The target was a ryanodine receptor Ryr domain-containing protein from the Terrabacteria group, or possibly one domain of it: MTKEIIEKLADLEHEQWVKWSKSVAHEVSLERRERWQAYWIPYSALSEEIKEQDRVWARKVLEVIENGTE

The starting design was a minibinder of 94 residues: MDRDRDAMRGADPPAPMSPADAEELASKLATLLMIFLHPKLEEMRRSGLSDAAIERFVRRRLRSFHPLVLREAIIKLRAWLRDPEAGNAELDAN

Modelled complex:
Amino acid sequence: MTKEIIEKLADLEHEQWVKWSKSVAHEVSLERRERWQAYWIPYSALSEEIKEQDRVWARKVLEVIENGTE
Amino acid sequence: MDRDRDAMRGADPPAPMSPADAEELASKLATLLMIFLHPKLEEMRRSGLSDAAIERFVRRRLRSFHPLVLREAIIKLRAWLRDPEAGNAELDAN
């Protein structure tokens, strides 16, 4: 259950980043844009290393919420 | 903490391009957060806490999130409190 929520949160964070980065891609260097394009794929297609970066953010989100439930 | 944005994606959210996209993302995030909180919210409801007390708890826990996320979460909370059996069935279906 918590691991499933972490995956969905990580997926959502990736989706948000893709939308944002596409919206500002014309304002960044060509080198950065080309590097970003490699990540404009679904979360499910990301390497485990990159997915784990999103999971770290997802866990931090849940930690903030849990802080007051203890 | 700032991170290298070239190596990281999906860090702190920048604003999405359109208001409609922002509302959709806020609603999806609010849904996931409410799913995460649901066991505690159900415990509070079964313990007899008032709707207002439960809403105050959710507002407290989500205070640091974007106002759109909080708004969507409260909408979902109030719908659940009006009909907990229907809301619980939808959570089981997802």
């Amino acid at each position: 259950m918590t691991k499933e929520i972490i995956e969905k949160l990580a997926d959502l964070e990736h989706e948000q980043w893709v939308k944002w980065s596409k919206s500002v891609a014309h304002e960044v260097s060509l080198e950065r844009r080309e590097r970003w394009q490699a990540y404009w794929i679904p979360y499910s297609a990301l390497s485990e290393e990159i997915k784990e970066q999103d999971r770290v953010w997802a866990r931090k989100v849940l930690e903030v919420i849990e802080n007051g439930t203890e | 903490m700032d991170r290298d944005r070239d190596a990281m994606r999906g860090a702190d959210p920048p604003a999405p391009m359109s208001p409609a996209d922002a509302e959709e993302l806020a609603s999806k995030l609010a849904t996931l957060l409410m799913i995460f909180l649901h066991p505690k919210l159900e415990e509070m409801r079964r313990s007899g806490l008032s709707d207002a007390a439960i809403e105050r708890f959710v507002r407290r826990r989500l205070r640091s999130f974007h106002p759109l996320v909080l708004r969507e979460a409260i909408i979902k909370l109030r719908a659940w409190l009006r009909d907990p059996e229907a809301g619980n069935a939808e959570l089981d279906a997802n």

All structures and effects on binding described here were computed, not measured in a laboratory.

The site was mostly helical and had two kinds of surface. A hydrophobic stretch, including target Ile5, Leu9, Leu12, Val61, Leu62 and Ile65, lay against the binder's second and third helices and an adjoining loop. A more polar region, including target Gln16, Lys19, Arg32 and Asp54 alongside the ring of Trp17, met the binder's N-terminal portion. Each candidate was made from the running best and compared with it.

The first candidate, L25I, was predicted to improve binding greatly. In the binder's second helix, Leu25 had rested against target Glu15 and Gln16. Isoleucine kept these contacts and also reached target Leu12 and Lys19, while binder Asp21 settled against Lys19. Leucine and isoleucine are the same size, so branching nearer the backbone probably gave a closer fit to this surface. L25I was carried forward.

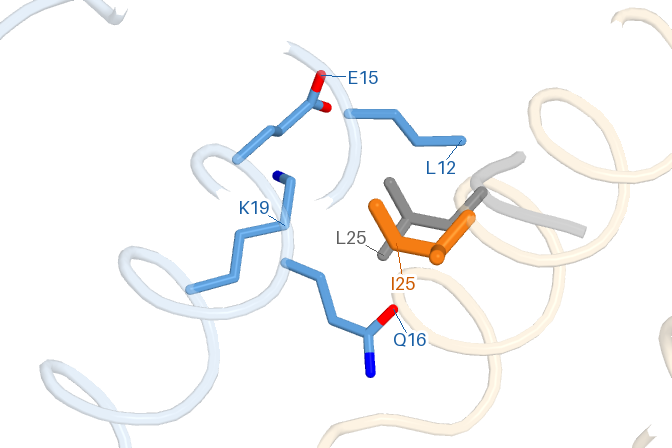
L25I beside target Leu12, Glu15, Gln16 and Lys19, with the old side chain in gray, the new one in orange and target residues in blue. Here and below, any dashes link polar atoms that lie close in one sampled model; the text goes by what most predictions agree on, which may be fewer bonds.

Together, P16F, F36N, R61Y and F65L were predicted to impair binding severely. Binder Pro16 had touched target Val24, Phe36 and Phe65 had covered the hydrophobic patch around target Ile65, and Arg61 had hydrogen-bonded to the target backbone. The candidate could not be placed reliably on the target, so its new contacts were unknown. Polar asparagine is a poor match for an oily patch, but this combination could not show which change was responsible.

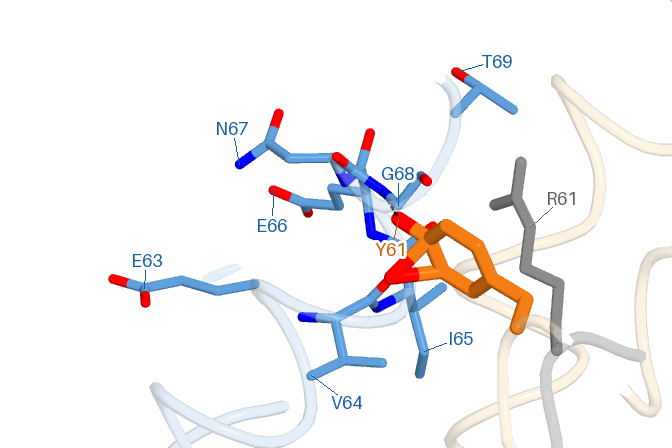
R61Y beside the target segment from Glu63 to Thr69.

For K28Y, in the second helix, the prediction was a large impairment of binding. Binder Lys28 had laid its carbon chain on target Leu12 and paired its charge with target Glu15. No dependable bound arrangement emerged with tyrosine, which cannot form that salt bridge and may have been too bulky for the space.

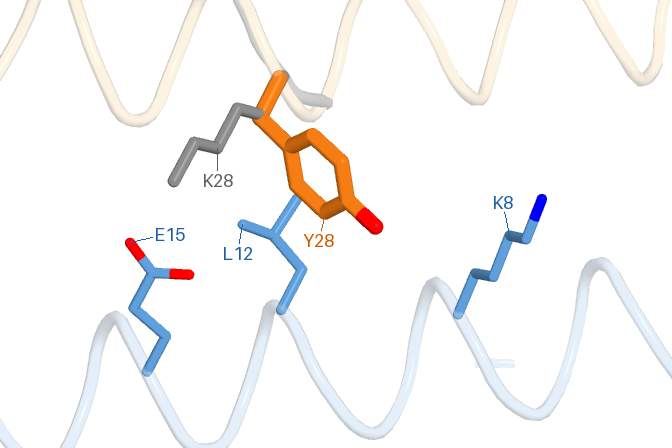
K28Y, laid onto the earlier design's pose, near target Lys8, Leu12 and Glu15.

R61Y alone was predicted to impair binding severely. From the third helix, binder Arg61 had donated hydrogen bonds to the backbone of target Ile65 and Glu66, whereas tyrosine left the binder's placement uncertain. A rigid ring may fit poorly against the end of that target helix. This change could have sufficed to spoil the earlier combination, although that did not clear the others.

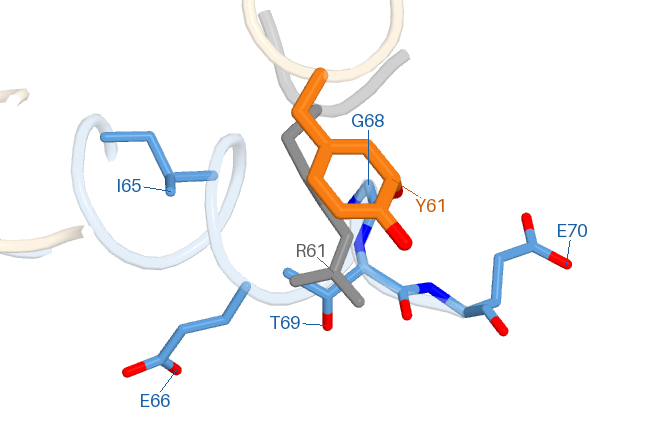
R61Y near target Ile65, Glu66, Gly68, Thr69 and Glu70.

The loop change P16W was predicted to impair binding. Binder Pro16 had contacted target Val24, while tryptophan lay against target Lys19 and Trp20. Binder Met17 and Asp21 stopped packing against Lys19, and binder Arg9 lost a salt bridge to target Glu13. The large ring seemed to gain its contacts at its neighbors' expense, and the L25I design remained the running best.

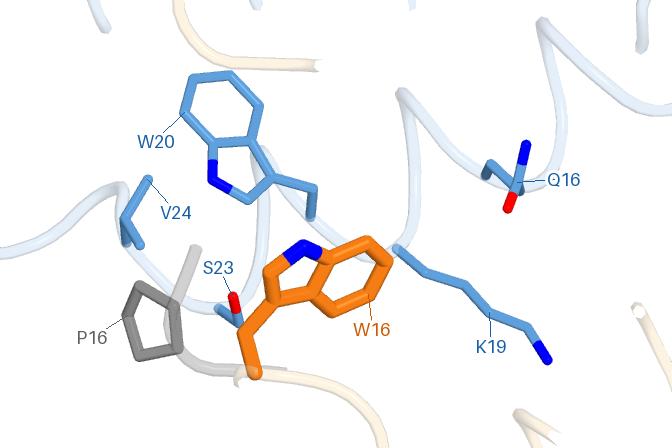
P16W among target Gln16, Lys19, Trp20, Ser23 and Val24.

A candidate combining M1S, D2P, L33I and F36L was predicted to improve binding greatly. The binder's first two residues had made no lasting contact. Now Ser1 grazed the target, while Pro2 sat against target Tyr39 and hydrogen-bonded through its backbone to target Arg35. Neighboring Arg3 engaged target His14 and Trp17, suggesting that the N-terminal loop had become anchored. In the second helix, Ile33 kept the contact with target Ile65, and Leu36 retained target Ile5, Leu62 and Ile65 but not Glu66. Some contacts around the third helix were lost. No single change could be credited, and all four were carried forward.

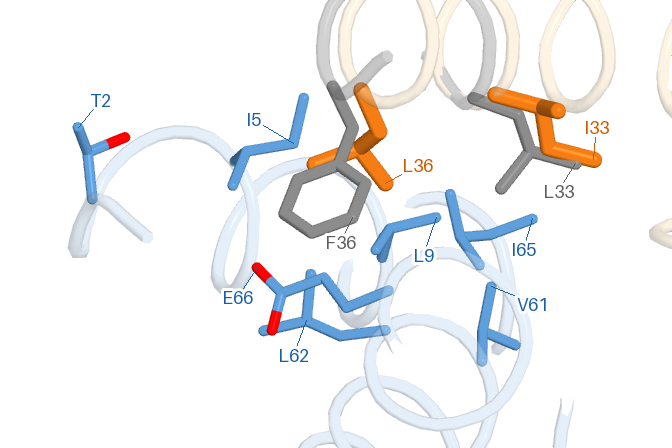
F36L and L33I near target Ile5, Leu9, Val61, Leu62, Ile65 and Glu66.

R60F, in the third helix, was predicted to impair binding severely. Neither side chain made lasting contact with the target. Farther away, the binder's first helix lost contacts with target Glu13 and Gln16, but the contacts did not explain how the change had so large an effect.

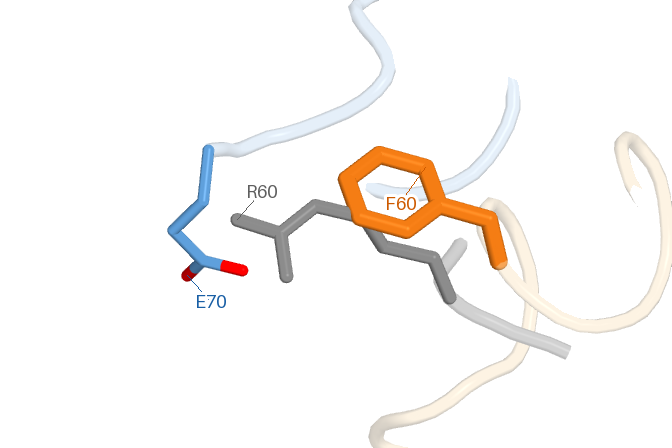
R60F with target Glu70.

With P14Y, binding was predicted to improve. Binder Pro14 had sat in a loop without engaging the target, whereas tyrosine both lay against target Gln16 and hydrogen-bonded to it. A residue that offers a flat surface and polar groups suits a glutamine, and this gain apparently outweighed binder Ile25 losing touch with target Leu12. The candidate became the running best.

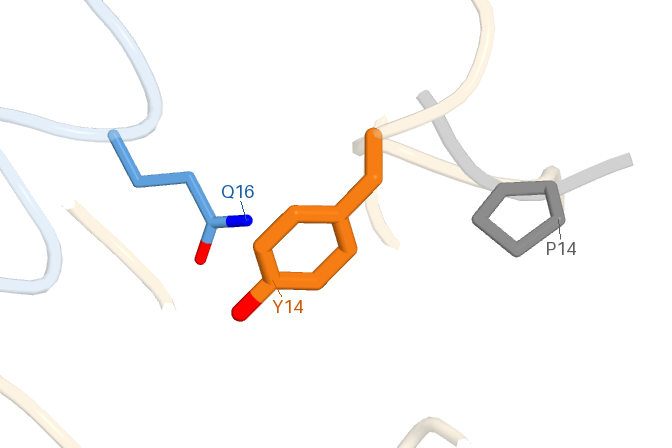
P14Y beside target Gln16, with the old binder laid onto the new pose.

The set P2Y, P13L, I25H and R61V was predicted to impair binding greatly. On the binder, Tyr2 preserved proline's contacts, and Leu13 engaged target Gln16 and Trp20 more fully. His25 exchanged contacts with target Glu15 and Lys19 for hydrogen bonds to Leu12 and Gln16, while Val61 lost the hydrogen bond to target Ile65. Binder Met8 and Arg9 also let go of Gln16. Crowding around that glutamine was one possible cause, but the changes were not tested separately.

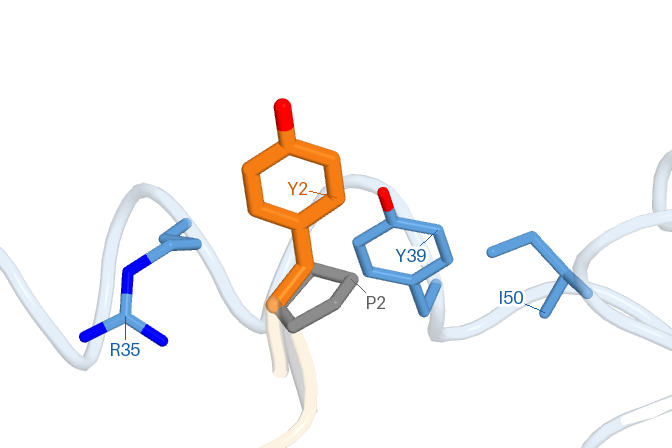
P2Y near target Arg35, Tyr39 and Ile50.

R82A was predicted to leave binding essentially unchanged. This position in the binder's fourth helix did not engage the target as either arginine or alanine, so there was probably little to lose. The change was not kept.

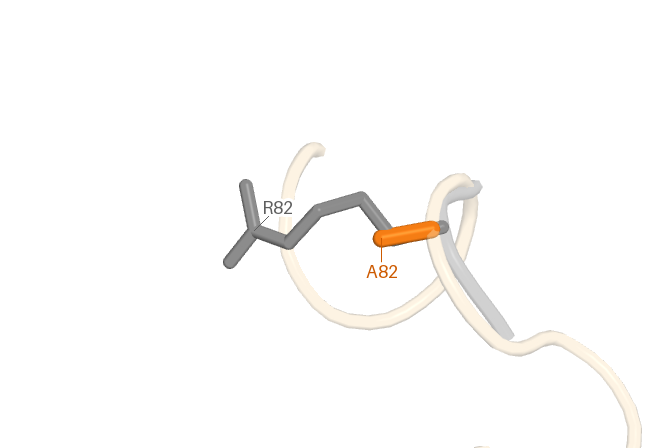
R82A, with no target residue close enough to be drawn.

H38R, in the second helix, made no appreciable difference to predicted binding. Neither residue held a contact with the target. Elsewhere, binder Met17 gained packing against target Gln16 and Trp20 as Tyr14 lost its packing against Gln16, and the running best stood.

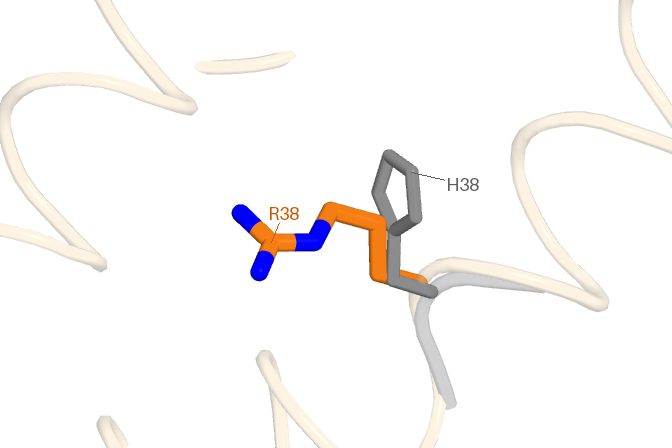
H38R, with no target residue near enough to appear.

Predicted binding stayed about the same with R61N. Binder Arg61 had hydrogen-bonded to the backbone of target Ile65 and touched Ile65 and Gly68. Asparagine touched only Gly68 and bonded to its backbone instead. The change was not adopted, but it suggested that arginine's charge and length were dispensable, and that tyrosine's earlier difficulty lay in its shape.

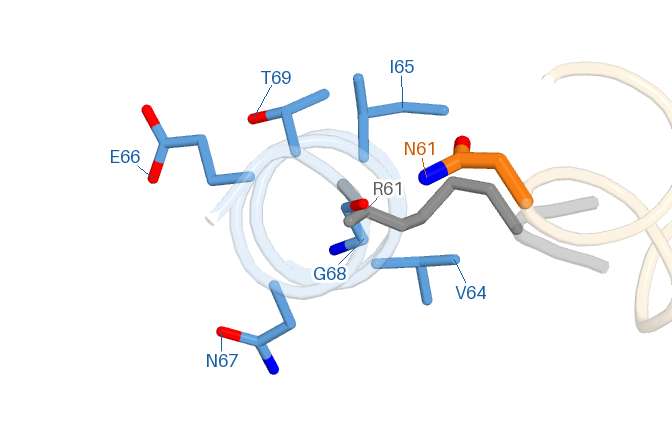
R61N beside the target segment from Val64 to Thr69.

P2V was predicted to have little effect on binding and was not retained. Like proline, binder Val2 met target Tyr39 and bonded to target Arg35. That hydrogen bond came from the binder's backbone, which probably explained why it survived with proline, tyrosine and valine alike.

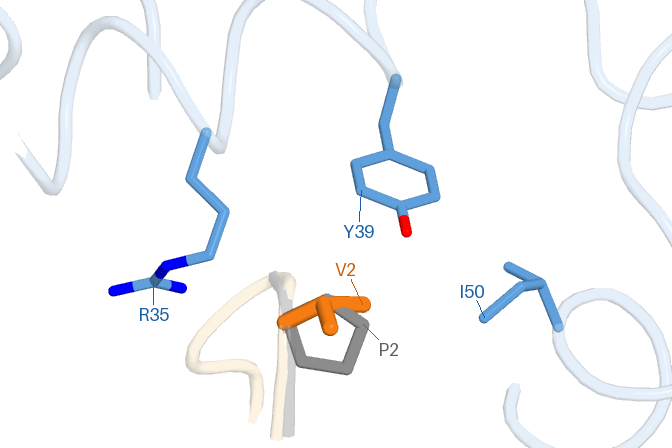
P2V near target Arg35, Tyr39 and Ile50.

The candidate carrying F65Y was predicted to bind about as well as the running best, and did not replace it. In the loop after the third helix, binder Phe65 had covered target Val61, Val64 and Ile65. Tyrosine lost Val61 but kept the others, so the retained ring seemed to do most of the same work.

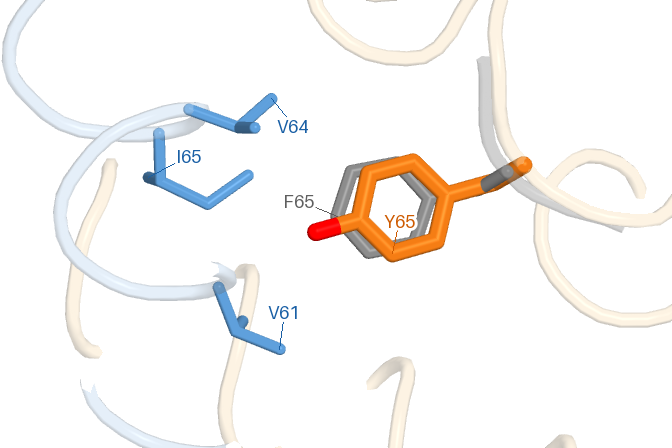
F65Y against target Val61, Val64 and Ile65.

Combining R3H, D4L, D21E and R63E was predicted to impair binding. Binder Arg3 had hydrogen-bonded to target His14 and Gln53, lain against Trp17, Tyr39 and Ile50, and formed a salt bridge with Asp54; histidine kept none of this. Binder Leu4 moved onto target Trp17 and Tyr39, giving up aspartate's salt bridges to target Arg32 and Arg35, and binder Pro2 came loose. Glu21 still touched target Lys19 but without a salt bridge, and Glu63 lost only a faint contact with target Glu70. Disruption of the N-terminal network seemed the likeliest cause, though no change was isolated.

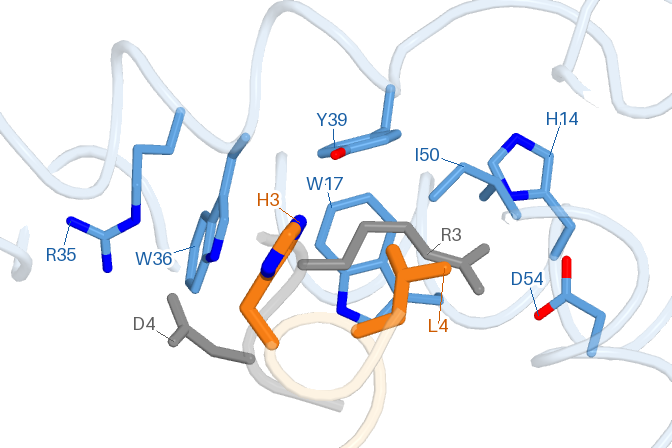
R3H and D4L among target His14, Trp17, Arg35, Trp36, Tyr39, Ile50 and Asp54.

E24W was predicted neither to improve nor to impair binding appreciably. In the second helix, binder Glu24 had paired with target Lys19 while sitting near the negative charge of target Glu15. Tryptophan removed both attraction and repulsion and leaned on Lys19 instead. Binder Met17 gained packing, while Lys28 lost its salt bridge to target Glu15. These effects may have cancelled, and the change was left out.

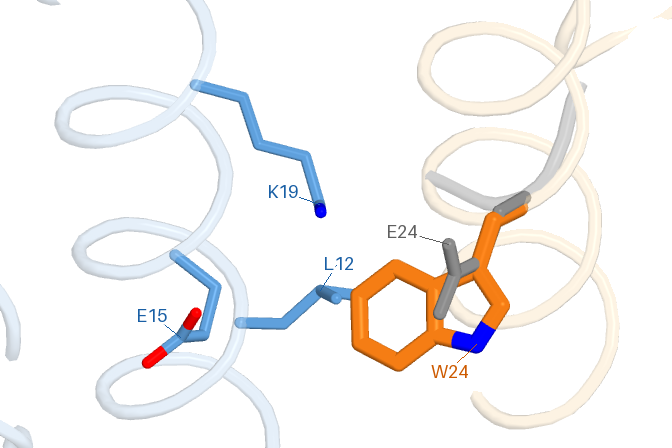
E24W near target Leu12, Glu15 and Lys19.

L32I left predicted binding much as it was and was not adopted. From the second helix, binder Leu32 had contacted target Ile5, Lys8 and Leu9. Isoleucine no longer reached Ile5, and binder Leu29 parted from target Trp57. The same swap that had widened the contact at position 25 narrowed it here, without evident cost.

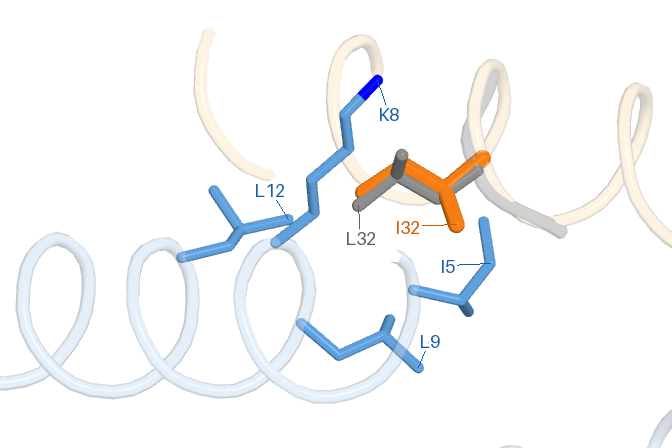
L32I beside target Ile5, Lys8, Leu9 and Leu12.

The best design overall carried M1S, D2P, P14Y, L25I, L33I and F36L, and was predicted to bind far better than the start: SPRDRDAMRGADPYAPMSPADAEEIASKLATLIMILLHPKLEEMRRSGLSDAAIERFVRRRLRSFHPLVLREAIIKLRAWLRDPEAGNAELDAN

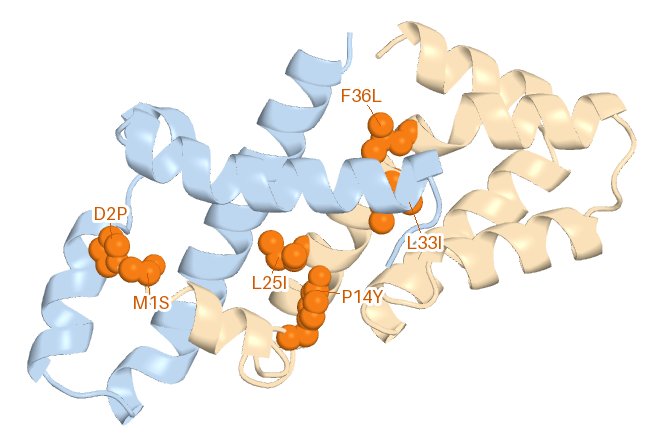
The whole final complex, with the target in pale blue, the binder in pale orange and side chains that differ from the start as orange spheres.

The predictions favored a binder that covered both kinds of surface on this target. On the hydrophobic stretch, aliphatic side chains at binder positions 29, 32, 33, 36 and 37, with a ring at 65, covered target Ile5, Leu9, Leu12 and the patch around Ile65. Near target Gln16, isoleucine at binder position 25 and tyrosine at 14 had the clearest individual support. At the polar end, the favored designs kept binder Arg3 against target Trp17 and Asp54, Asp4 against target Arg32 and Arg35, Arg5 and Arg9 against target Glu13, and Asp21 against target Lys19.

Binder position 2 accepted proline or valine, and position 61 accepted arginine or asparagine, each able to hydrogen-bond to the target backbone. The predictions argued against tryptophan at 16, tyrosine at 28 or 61 and phenylalanine at 60, and, less directly, against stripping the charges from positions 3 and 4. A new aromatic ring was favored only at position 14, where an idle loop residue could gain both packing and a hydrogen bond.